User: This site on KhpA, a bacterial RNA-binding protein, mixes hydrophobic side chains with charges of both signs. How can an antibody cover the greasy parts without leaving a buried charge unpaired?

The target sequence is: MKDLVEFIAKSLVDHPEEVRVDEVRRGEATVVELRVAPDDLGRVIGRQGRTARAMRNLIAAAERGGSRTILDILD

The starting antibody Fv is: VH: QVQLKQSGPGLVQPGGSLSITCTVSGFSSTNSATHWVRQSPGKGLEWLGVIRLVGGIRYNTPFTSRLSINKDNSKSQVFFKMNSLQSNDTAIYYCAREDDGGISYLGYWGQGTLVTVSA VL: DIQMTQSPVILSVSPGERVSFSCRASQSINDLLHWYQQRTNGSPRLLIKYADDLQSGIPSRFSGSGSGTDFTLSINSVESEDIADYYCQQSIRSPYTFGAGTKLELK

Predicted complex (target, then binder):
Amino acid sequence: MKDLVEFIAKSLVDHPEEVRVDEVRRGEATVVELRVAPDDLGRVIGRQGRTARAMRNLIAAAERGGSRTILDILD
Amino acid sequence: QVQLKQSGPGLVQPGGSLSITCTVSGFSSTNSATHWVRQSPGKGLEWLGVIRLVGGIRYNTPFTSRLSINKDNSKSQVFFKMNSLQSNDTAIYYCAREDDGGISYLGYWGQGTLVTVSA
Amino acid sequence: DIQMTQSPVILSVSPGERVSFSCRASQSINDLLHWYQQRTNGSPRLLIKYADDLQSGIPSRFSGSGSGTDFTLSINSVESEDIADYYCQQSIRSPYTFGAGTKLELK
Repeated sequence: MKDLVEFIAKSLVDHPEEVRVDEVRRGEATVVELRVAPDDLGRVIGRQGRTARAMRNLIAAAERGGSRTILDILD
Repeated sequence: QVQLKQSGPGLVQPGGSLSITCTVSGFSSTNSATHWVRQSPGKGLEWLGVIRLVGGIRYNTPFTSRLSINKDNSKSQVFFKMNSLQSNDTAIYYCAREDDGGISYLGYWGQGTLVTVSA
Repeated sequence: DIQMTQSPVILSVSPGERVSFSCRASQSINDLLHWYQQRTNGSPRLLIKYADDLQSGIPSRFSGSGSGTDFTLSINSVESEDIADYYCQQSIRSPYTFGAGTKLELK
């Protein structure tokens, strides 16, 4: 999941060199923490949050097994 | 229907501490978050911080040294603690819940907790 | 921090009139602008999210528009229950900041 989120985020933003993605286990869920340059937050969120929602849907579709993966967009 | 219920009002002496419990009932999304916002005559509505149901915590920078937000997911509770209160911390304190995670619009609000810092 | 400037401070109108509330951001916030209503002694209530998306349960007389830095909330026919303070809030980056509000009152 980390590599998928990183690839997508780098494709969306103006400053791909500032993209950082970490995975953190929290209980039964894995949290993928995404950080981008401040000026790039709008690009990863998208109009009406649709880009962020699309990334969450893609992560949910790519999940295998019983573990839940959560995307957390940090600033 | 989501409801947020806050613990009752407080009187705090200067230098004292404030604790508020926010209990959330109804719908619970794994991608939700609880925000804390206060409202005062001097500064209006002021965002203080956020804790995610699953995820991290962020504080508004001026409050980082004296604000602590915690949770107990098994009880659907979020705990707000702020130390070193002064008179300009007199405000109504709200917990609020975003409707769809990660976007930080606040679809549900608690009833507010009036906190008075008296001389 | 992103500053949110609301104007006017007070709107005074007669029932049935159309009113508009202005909100300006100090830098582009795309469409990540949300509007709240607060009645006397009440908590804020979300009216509109994403500049123009009406929250479920909010009357259709409310609408929003704008993107970038300039945003408008409109009530196409004001009712007495609409007497309240109205706030805008940006969510593009923390700290998530609010405008100072516009008070709606009836003549």

Advisor: That depends on each side chain's size, polarity and placement. All structures and binding effects here come from computer models, not measurements. Each variant is compared with the reference, the best design so far. Numbering runs sequentially along each chain. Residues marked heavy or light are the antibody's, and all others are the target's.

User: Heavy Thr30 rests against Arg68, and heavy Val54 against Ile70. What do heavy T30I and V54A do together?

Advisor: They give a predicted gain, and this variant becomes the reference. The antibody shifts, so heavy Ala54 sits against Val24, Val31 and Glu33 and makes a backbone hydrogen bond to Arg26. Heavy Leu53 reaches Val31 and Ile70, and heavy Arg52 reaches Leu74, although salt bridges to Arg47 and Arg53 disappear. Heavy Ile30 only grazes the target. The smaller alanine may let CDR-H2 settle against the target's strands, but neither replacement is tested alone.

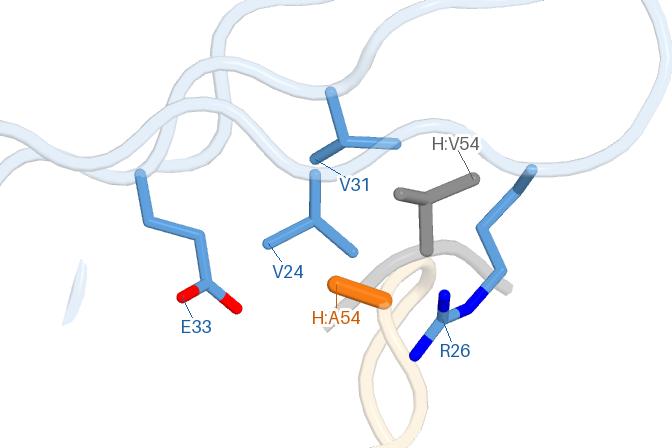
Heavy V54A near Val24, Arg26, Val31 and Glu33, with the old binder overlaid on the new pose, the old side chain gray, the new one orange and target residues blue. Here and below, any dashes link polar atoms that lie close in one sampled model; the description keeps to bonds found in a majority of the models.

User: Light Arg93 now forms a salt bridge with Asp39. What about light R93I?

Advisor: It is predicted to weaken binding. Isoleucine touches Pro38, but that small hydrophobic contact apparently cannot make up for the lost charge pair.

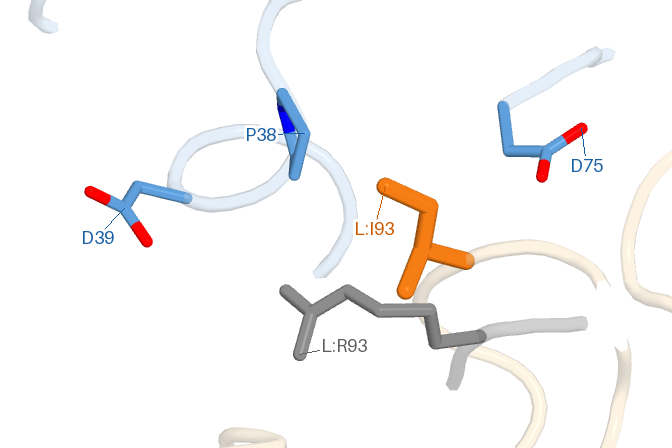
Light R93I with Pro38, Asp39 and Asp75.

User: Heavy Ser29 brushes Arg68, while heavy Ala54 lies against Val24, Val31 and Glu33 and bonds to Arg26. How do heavy S29T and A54T fare?

Advisor: The result is a predicted loss. Heavy Thr29 has no lasting contact, while heavy Thr54 keeps alanine's partners and adds a hydrogen bond to Glu33. The contacts do not explain the loss, and either replacement could be responsible.

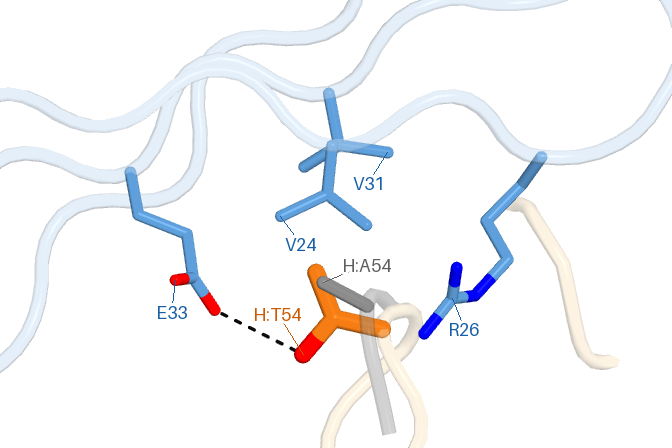
Heavy A54T with Val24, Arg26, Val31 and Glu33.

User: What about heavy S29A with light I92V? The serine skims Arg68, and the isoleucine skims Leu41 and Asp75.

Advisor: The pair is predicted to be harmless but brings no gain, so the reference stays. Heavy Ala29 makes no regular contact, and light Val92 keeps the same faint ones. Both positions seem peripheral.

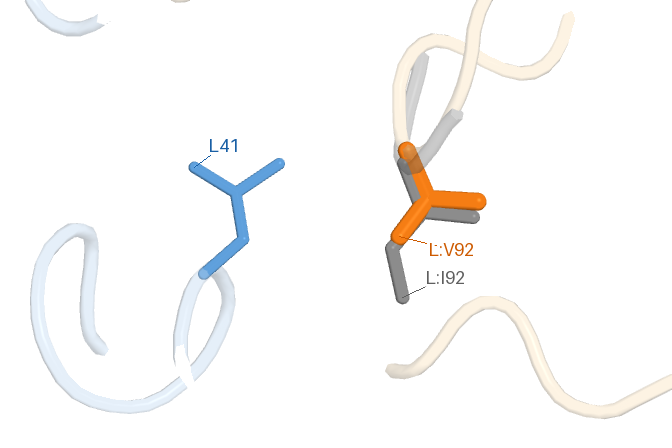
Light I92V beside Leu41.

User: Heavy Gly102 makes a backbone hydrogen bond to Asp72. What happens with heavy G102H?

Advisor: Predicted binding is essentially unchanged, and the replacement is not kept. Histidine bonds to Arg56 instead, while heavy Ile30 meets Arg26 and heavy Leu53 meets Asp72. The exchange appears roughly even.

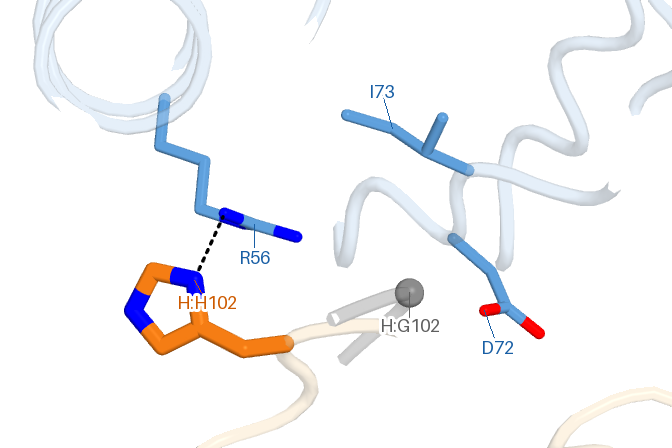
Heavy G102H with Arg56, Asp72 and Ile73.

User: Heavy Gly55 just reaches Arg26, and the backbone of heavy Gly101 bonds to Arg56. What follows from heavy G55H with G101D?

Advisor: A large predicted loss follows. The pose moves, with heavy His55 against Val31, Ile70 and Asp72. Heavy Asp101 pairs with Arg53, and light Asp31 with Arg47. However, heavy Leu53 loses Val31 and Ile70, and heavy Ala54 loses Val31. The new salt bridges seem poor compensation for that packing.

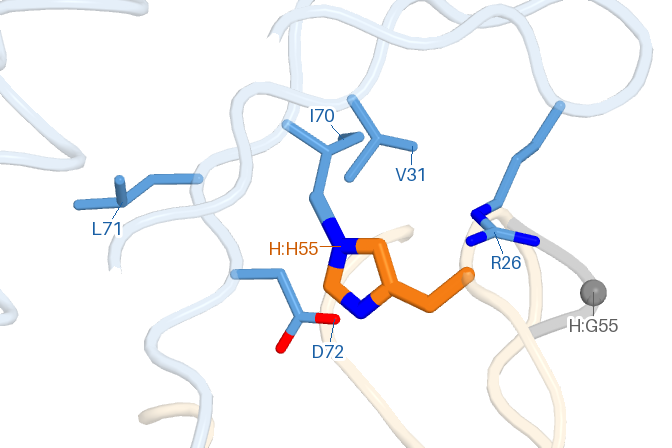
Heavy G55H with Arg26, Val31, Ile70 and Asp72, the old binder overlaid on the new pose.

User: Heavy Arg58 pairs with Asp75. What does heavy R58E do?

Advisor: It is predicted to be very harmful, and no reliable binding arrangement emerges. Glutamate would put a negative charge beside Asp75, probably turning attraction into repulsion.

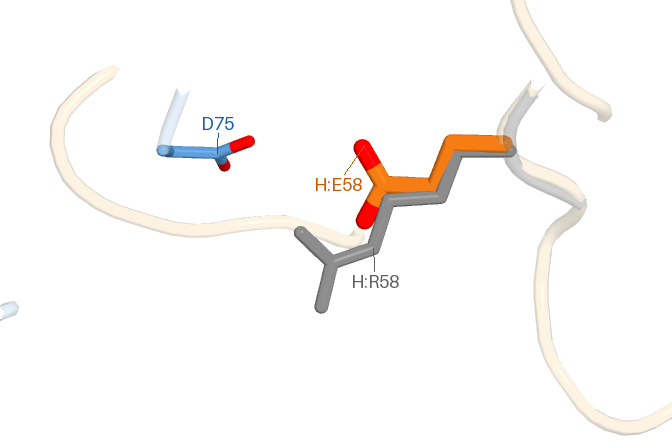
Heavy R58E near Asp75, overlaid on the reference pose.

User: And heavy G55W, at the glycine that grazes Arg26?

Advisor: This is predicted to weaken binding sharply, leaving the docking uncertain. The bulky indole may not fit, or the loop may need a backbone shape that glycine adopts most easily.

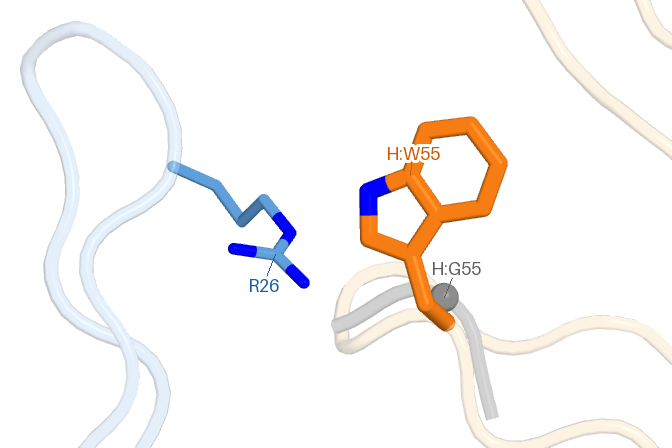
Heavy G55W near Arg26, overlaid on the reference pose.

User: How does heavy G55A change that same slight contact with Arg26?

Advisor: It brings a predicted loss. Alanine still grazes Arg26, but heavy Arg52 loses Leu74, heavy Leu53 loses Val31 and heavy Ala54 loses Val24. That one methyl group disturbs so many neighbours suggests that glycine sets the loop's shape.

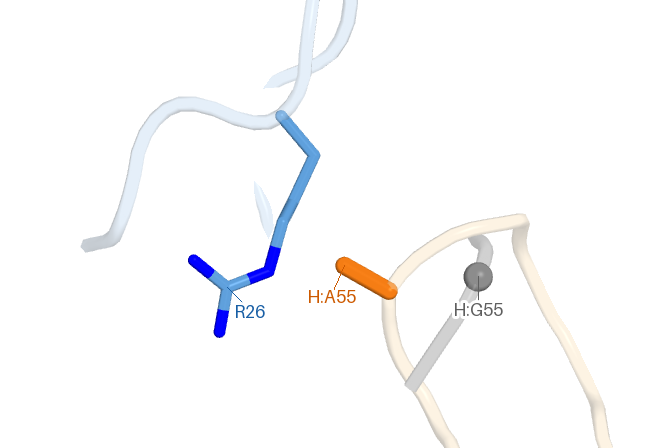
Heavy G55A near Arg26, the old binder overlaid on the new pose.

User: Heavy Gly102 bonds to Asp72 through its backbone, and light Tyr50 covers Gln48 and Gly49. What about heavy G102Y with light Y50L?

Advisor: Together they are predicted to be harmful. Heavy Tyr102 lies against Ala52, Arg56 and Ile73, and light Ile92 reaches Gly42, but light Leu50 retains only Gln48. Heavy Leu53 also loses Ile70, and heavy Ala54 loses Val24. Thinner packing at these spots may outweigh the additions, though the two replacements cannot be separated.

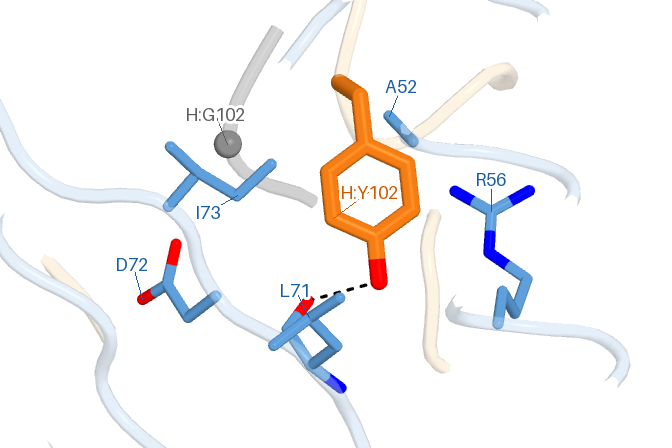
Heavy G102Y with Ala52, Arg56, Asp72 and Ile73.

User: Heavy Arg52 pairs with Asp72 and leans on Leu74, while heavy Leu53 touches Val31 and Ile70. What do heavy R52V and L53F do?

Advisor: The predicted loss is large, with no dependable model of the complex. Valine cannot form the salt bridge, and phenylalanine may fit leucine's place poorly.

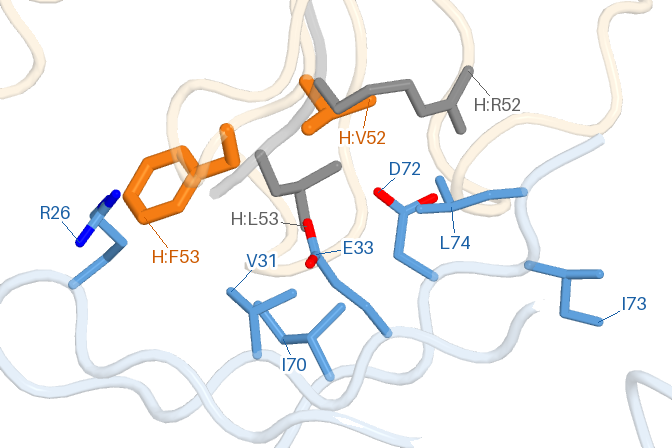
Heavy R52V and L53F near Val31, Ile70, Asp72 and Leu74, overlaid on the reference pose.

User: What about heavy L53F alone, replacing the leucine on Val31 and Ile70?

Advisor: It is predicted to weaken binding, though less than the pair. The ring finds no stable contact, and heavy Gly102 loses its bond to Asp72. This patch seems to need leucine's shape as well as its hydrophobicity.

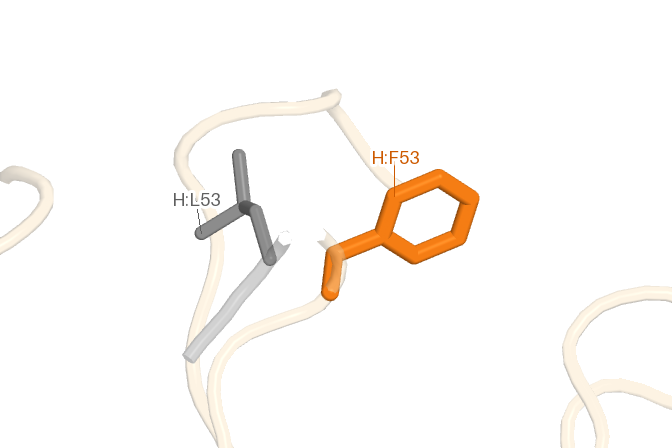
Heavy L53F, the old binder overlaid on the new pose, with no target residue near enough to draw.

User: And heavy G55H alone, where glycine brushes Arg26?

Advisor: That gives a predicted loss, milder than with heavy G101D included. Histidine touches Val24 and hydrogen-bonds to Glu33, but heavy Leu53 trades Ile70 for Arg26, and heavy Gly102 lets go of Asp72. Again, a side chain here seems to unsettle the loop.

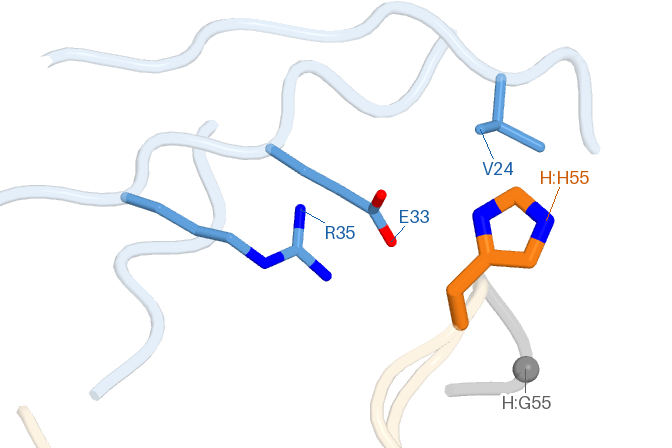
Heavy G55H with Val24, Glu33 and Arg35.

User: Heavy Ala54 contacts Val24, Arg26, Val31 and Glu33, and heavy Arg58 pairs with Asp75. How do heavy A54Y and R58N fare?

Advisor: They are predicted to be harmful. Heavy Tyr54 lies on Ala29 and Ile70 instead, and heavy Asn58 hardly reaches Asp75. New contacts form with Gly49, Arg53 and Asp72, but heavy Arg52 and heavy Leu53 lose their hydrophobic partners. Both tyrosine's bulk and the missing salt bridge could contribute.

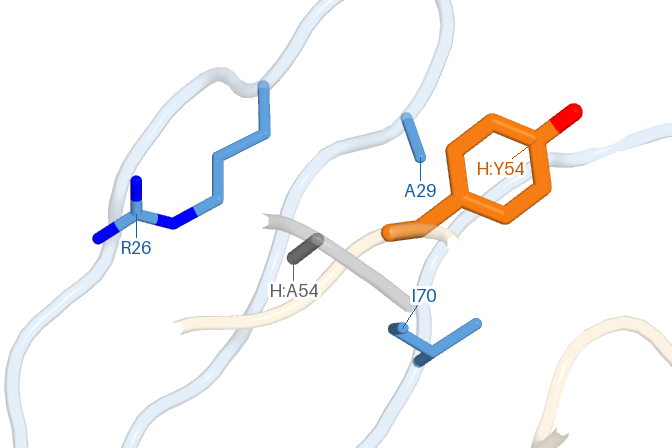
Heavy A54Y with Arg26, Ala29 and Ile70, the old binder overlaid on the new pose.

User: What does heavy R52N do, given the arginine's contacts with Asp72 and Leu74?

Advisor: It is predicted to weaken binding greatly, and no convincing pose remains. Asparagine is short and neutral, so it probably supplies neither the charge for Asp72 nor the reach for Leu74.

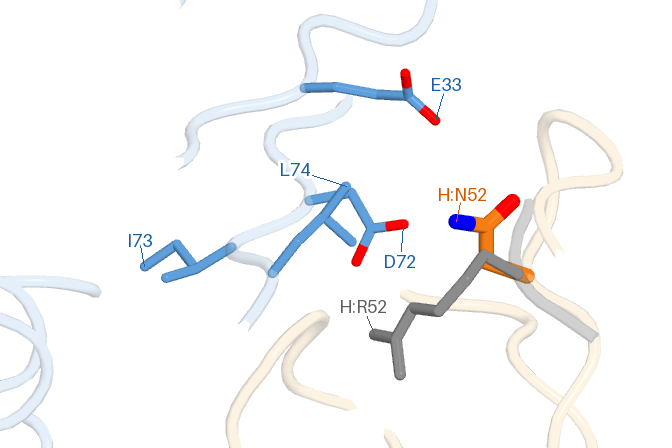
Heavy R52N near Glu33, Asp72 and Leu74, overlaid on the reference pose.

User: Heavy Gly56 has no consistent contact with the target. What about heavy G56T?

Advisor: It is predicted to strengthen binding, and this variant becomes the reference. Threonine hydrogen-bonds to Glu33 and rests on Leu74. Heavy Ile103 also meets Ile73, while heavy Gly102 gives up its bond to Asp72. A hydroxyl and a methyl group plausibly suit a spot where an acid lies beside a hydrophobic side chain.

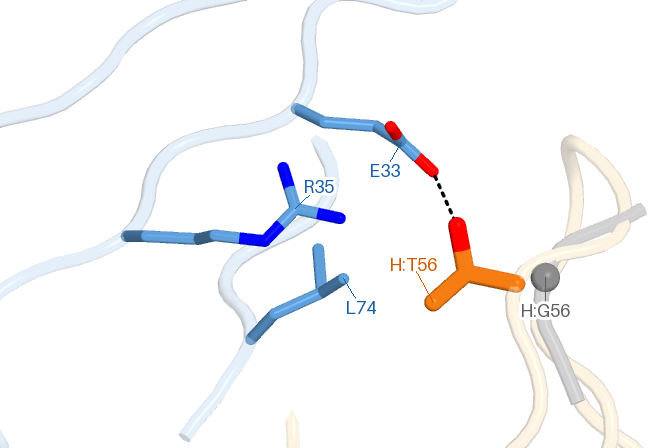
Heavy G56T with Glu33, Arg35 and Leu74.

User: Heavy Arg52 still engages Asp72 and Leu74, and light Asn30 skims Gly42. What comes of heavy R52L with light N30D?

Advisor: A large predicted loss results. Heavy Leu52 touches both Asp72 and Leu74 but offers no charge. Light Asp30 has no steady partner, though light Asp31 and light Tyr50 gain hydrogen bonds to Gln48. The missing salt bridge is the likeliest cause, since every variant without this arginine fares badly.

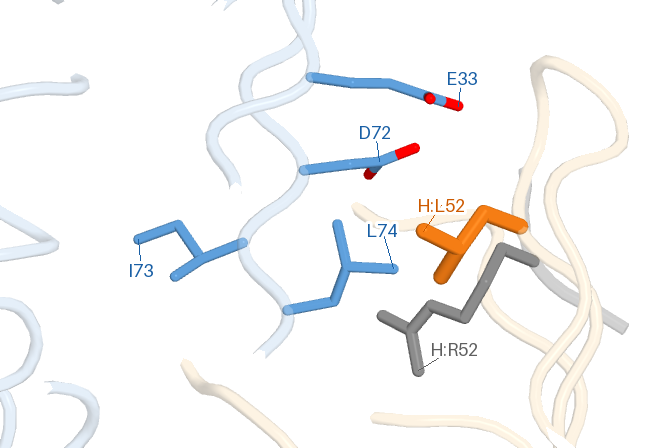
Heavy R52L with Glu33, Asp72 and Leu74.

User: Heavy Gly101 bonds to Arg56 through its backbone, and heavy Ile103 touches Ile73. What about heavy G101N with I103N?

Advisor: The pair is predicted to be helpful and becomes the reference. Heavy Asn101 keeps the backbone bond, adds another hydrogen bond to Arg56 and lies against it. Heavy Asn103 contacts Ile45. A neutral amide can accept a hydrogen bond from arginine, which may explain the gain, but neither replacement is isolated.

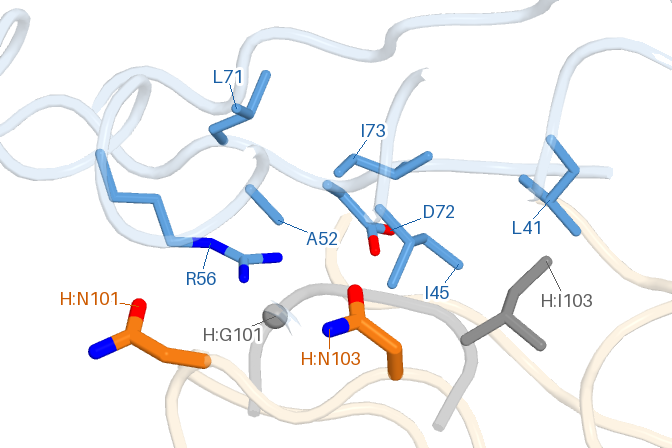
Heavy G101N and I103N with Ile45, Arg56 and Ile73.

User: Which design is best overall?

Advisor: That last variant, carrying heavy T30I, V54A, G56T, G101N and I103N with an unchanged light chain. It shows a large predicted gain over the start. Its interface is modelled with confidence, and there heavy Thr56 also bonds to Arg35.

Its sequence is: VH: QVQLKQSGPGLVQPGGSLSITCTVSGFSSINSATHWVRQSPGKGLEWLGVIRLAGTIRYNTPFTSRLSINKDNSKSQVFFKMNSLQSNDTAIYYCAREDDNGNSYLGYWGQGTLVTVSA VL: DIQMTQSPVILSVSPGERVSFSCRASQSINDLLHWYQQRTNGSPRLLIKYADDLQSGIPSRFSGSGSGTDFTLSINSVESEDIADYYCQQSIRSPYTFGAGTKLELK

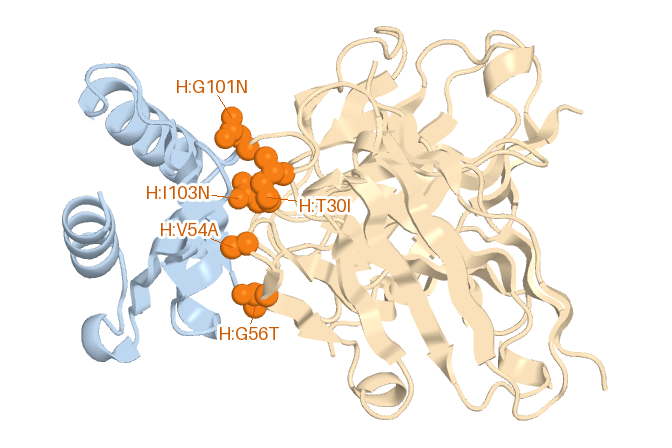
The whole final complex, with the target pale blue, the binder pale orange and side chains that differ from the start as orange spheres.

User: So what does this target want from a binder?

Advisor: The predictions favor arginines facing its acids: heavy Arg52 at Asp72, heavy Arg58 at Asp75 and light Arg93 at Asp39. Along the strands, they favor leucine at heavy 53 for Val31 and Ile70, glycine at heavy 55, and threonine at heavy 56 for Glu33, Arg35 and Leu74.

Alanine at heavy 54 and asparagines at heavy 101 and 103 also belong to the favored design, though their support comes from paired replacements. Light Asp31, light Tyr50 and light Asp52 hold the loop around Gln48, while light Ser94 and light Tyr96 bond to Asp75.

The predictions argue against removing those arginines, adding a side chain at heavy 55, or putting aromatic bulk at heavy 53 and perhaps 54. New contacts seldom appear to pay when they displace the packing of CDR-H2.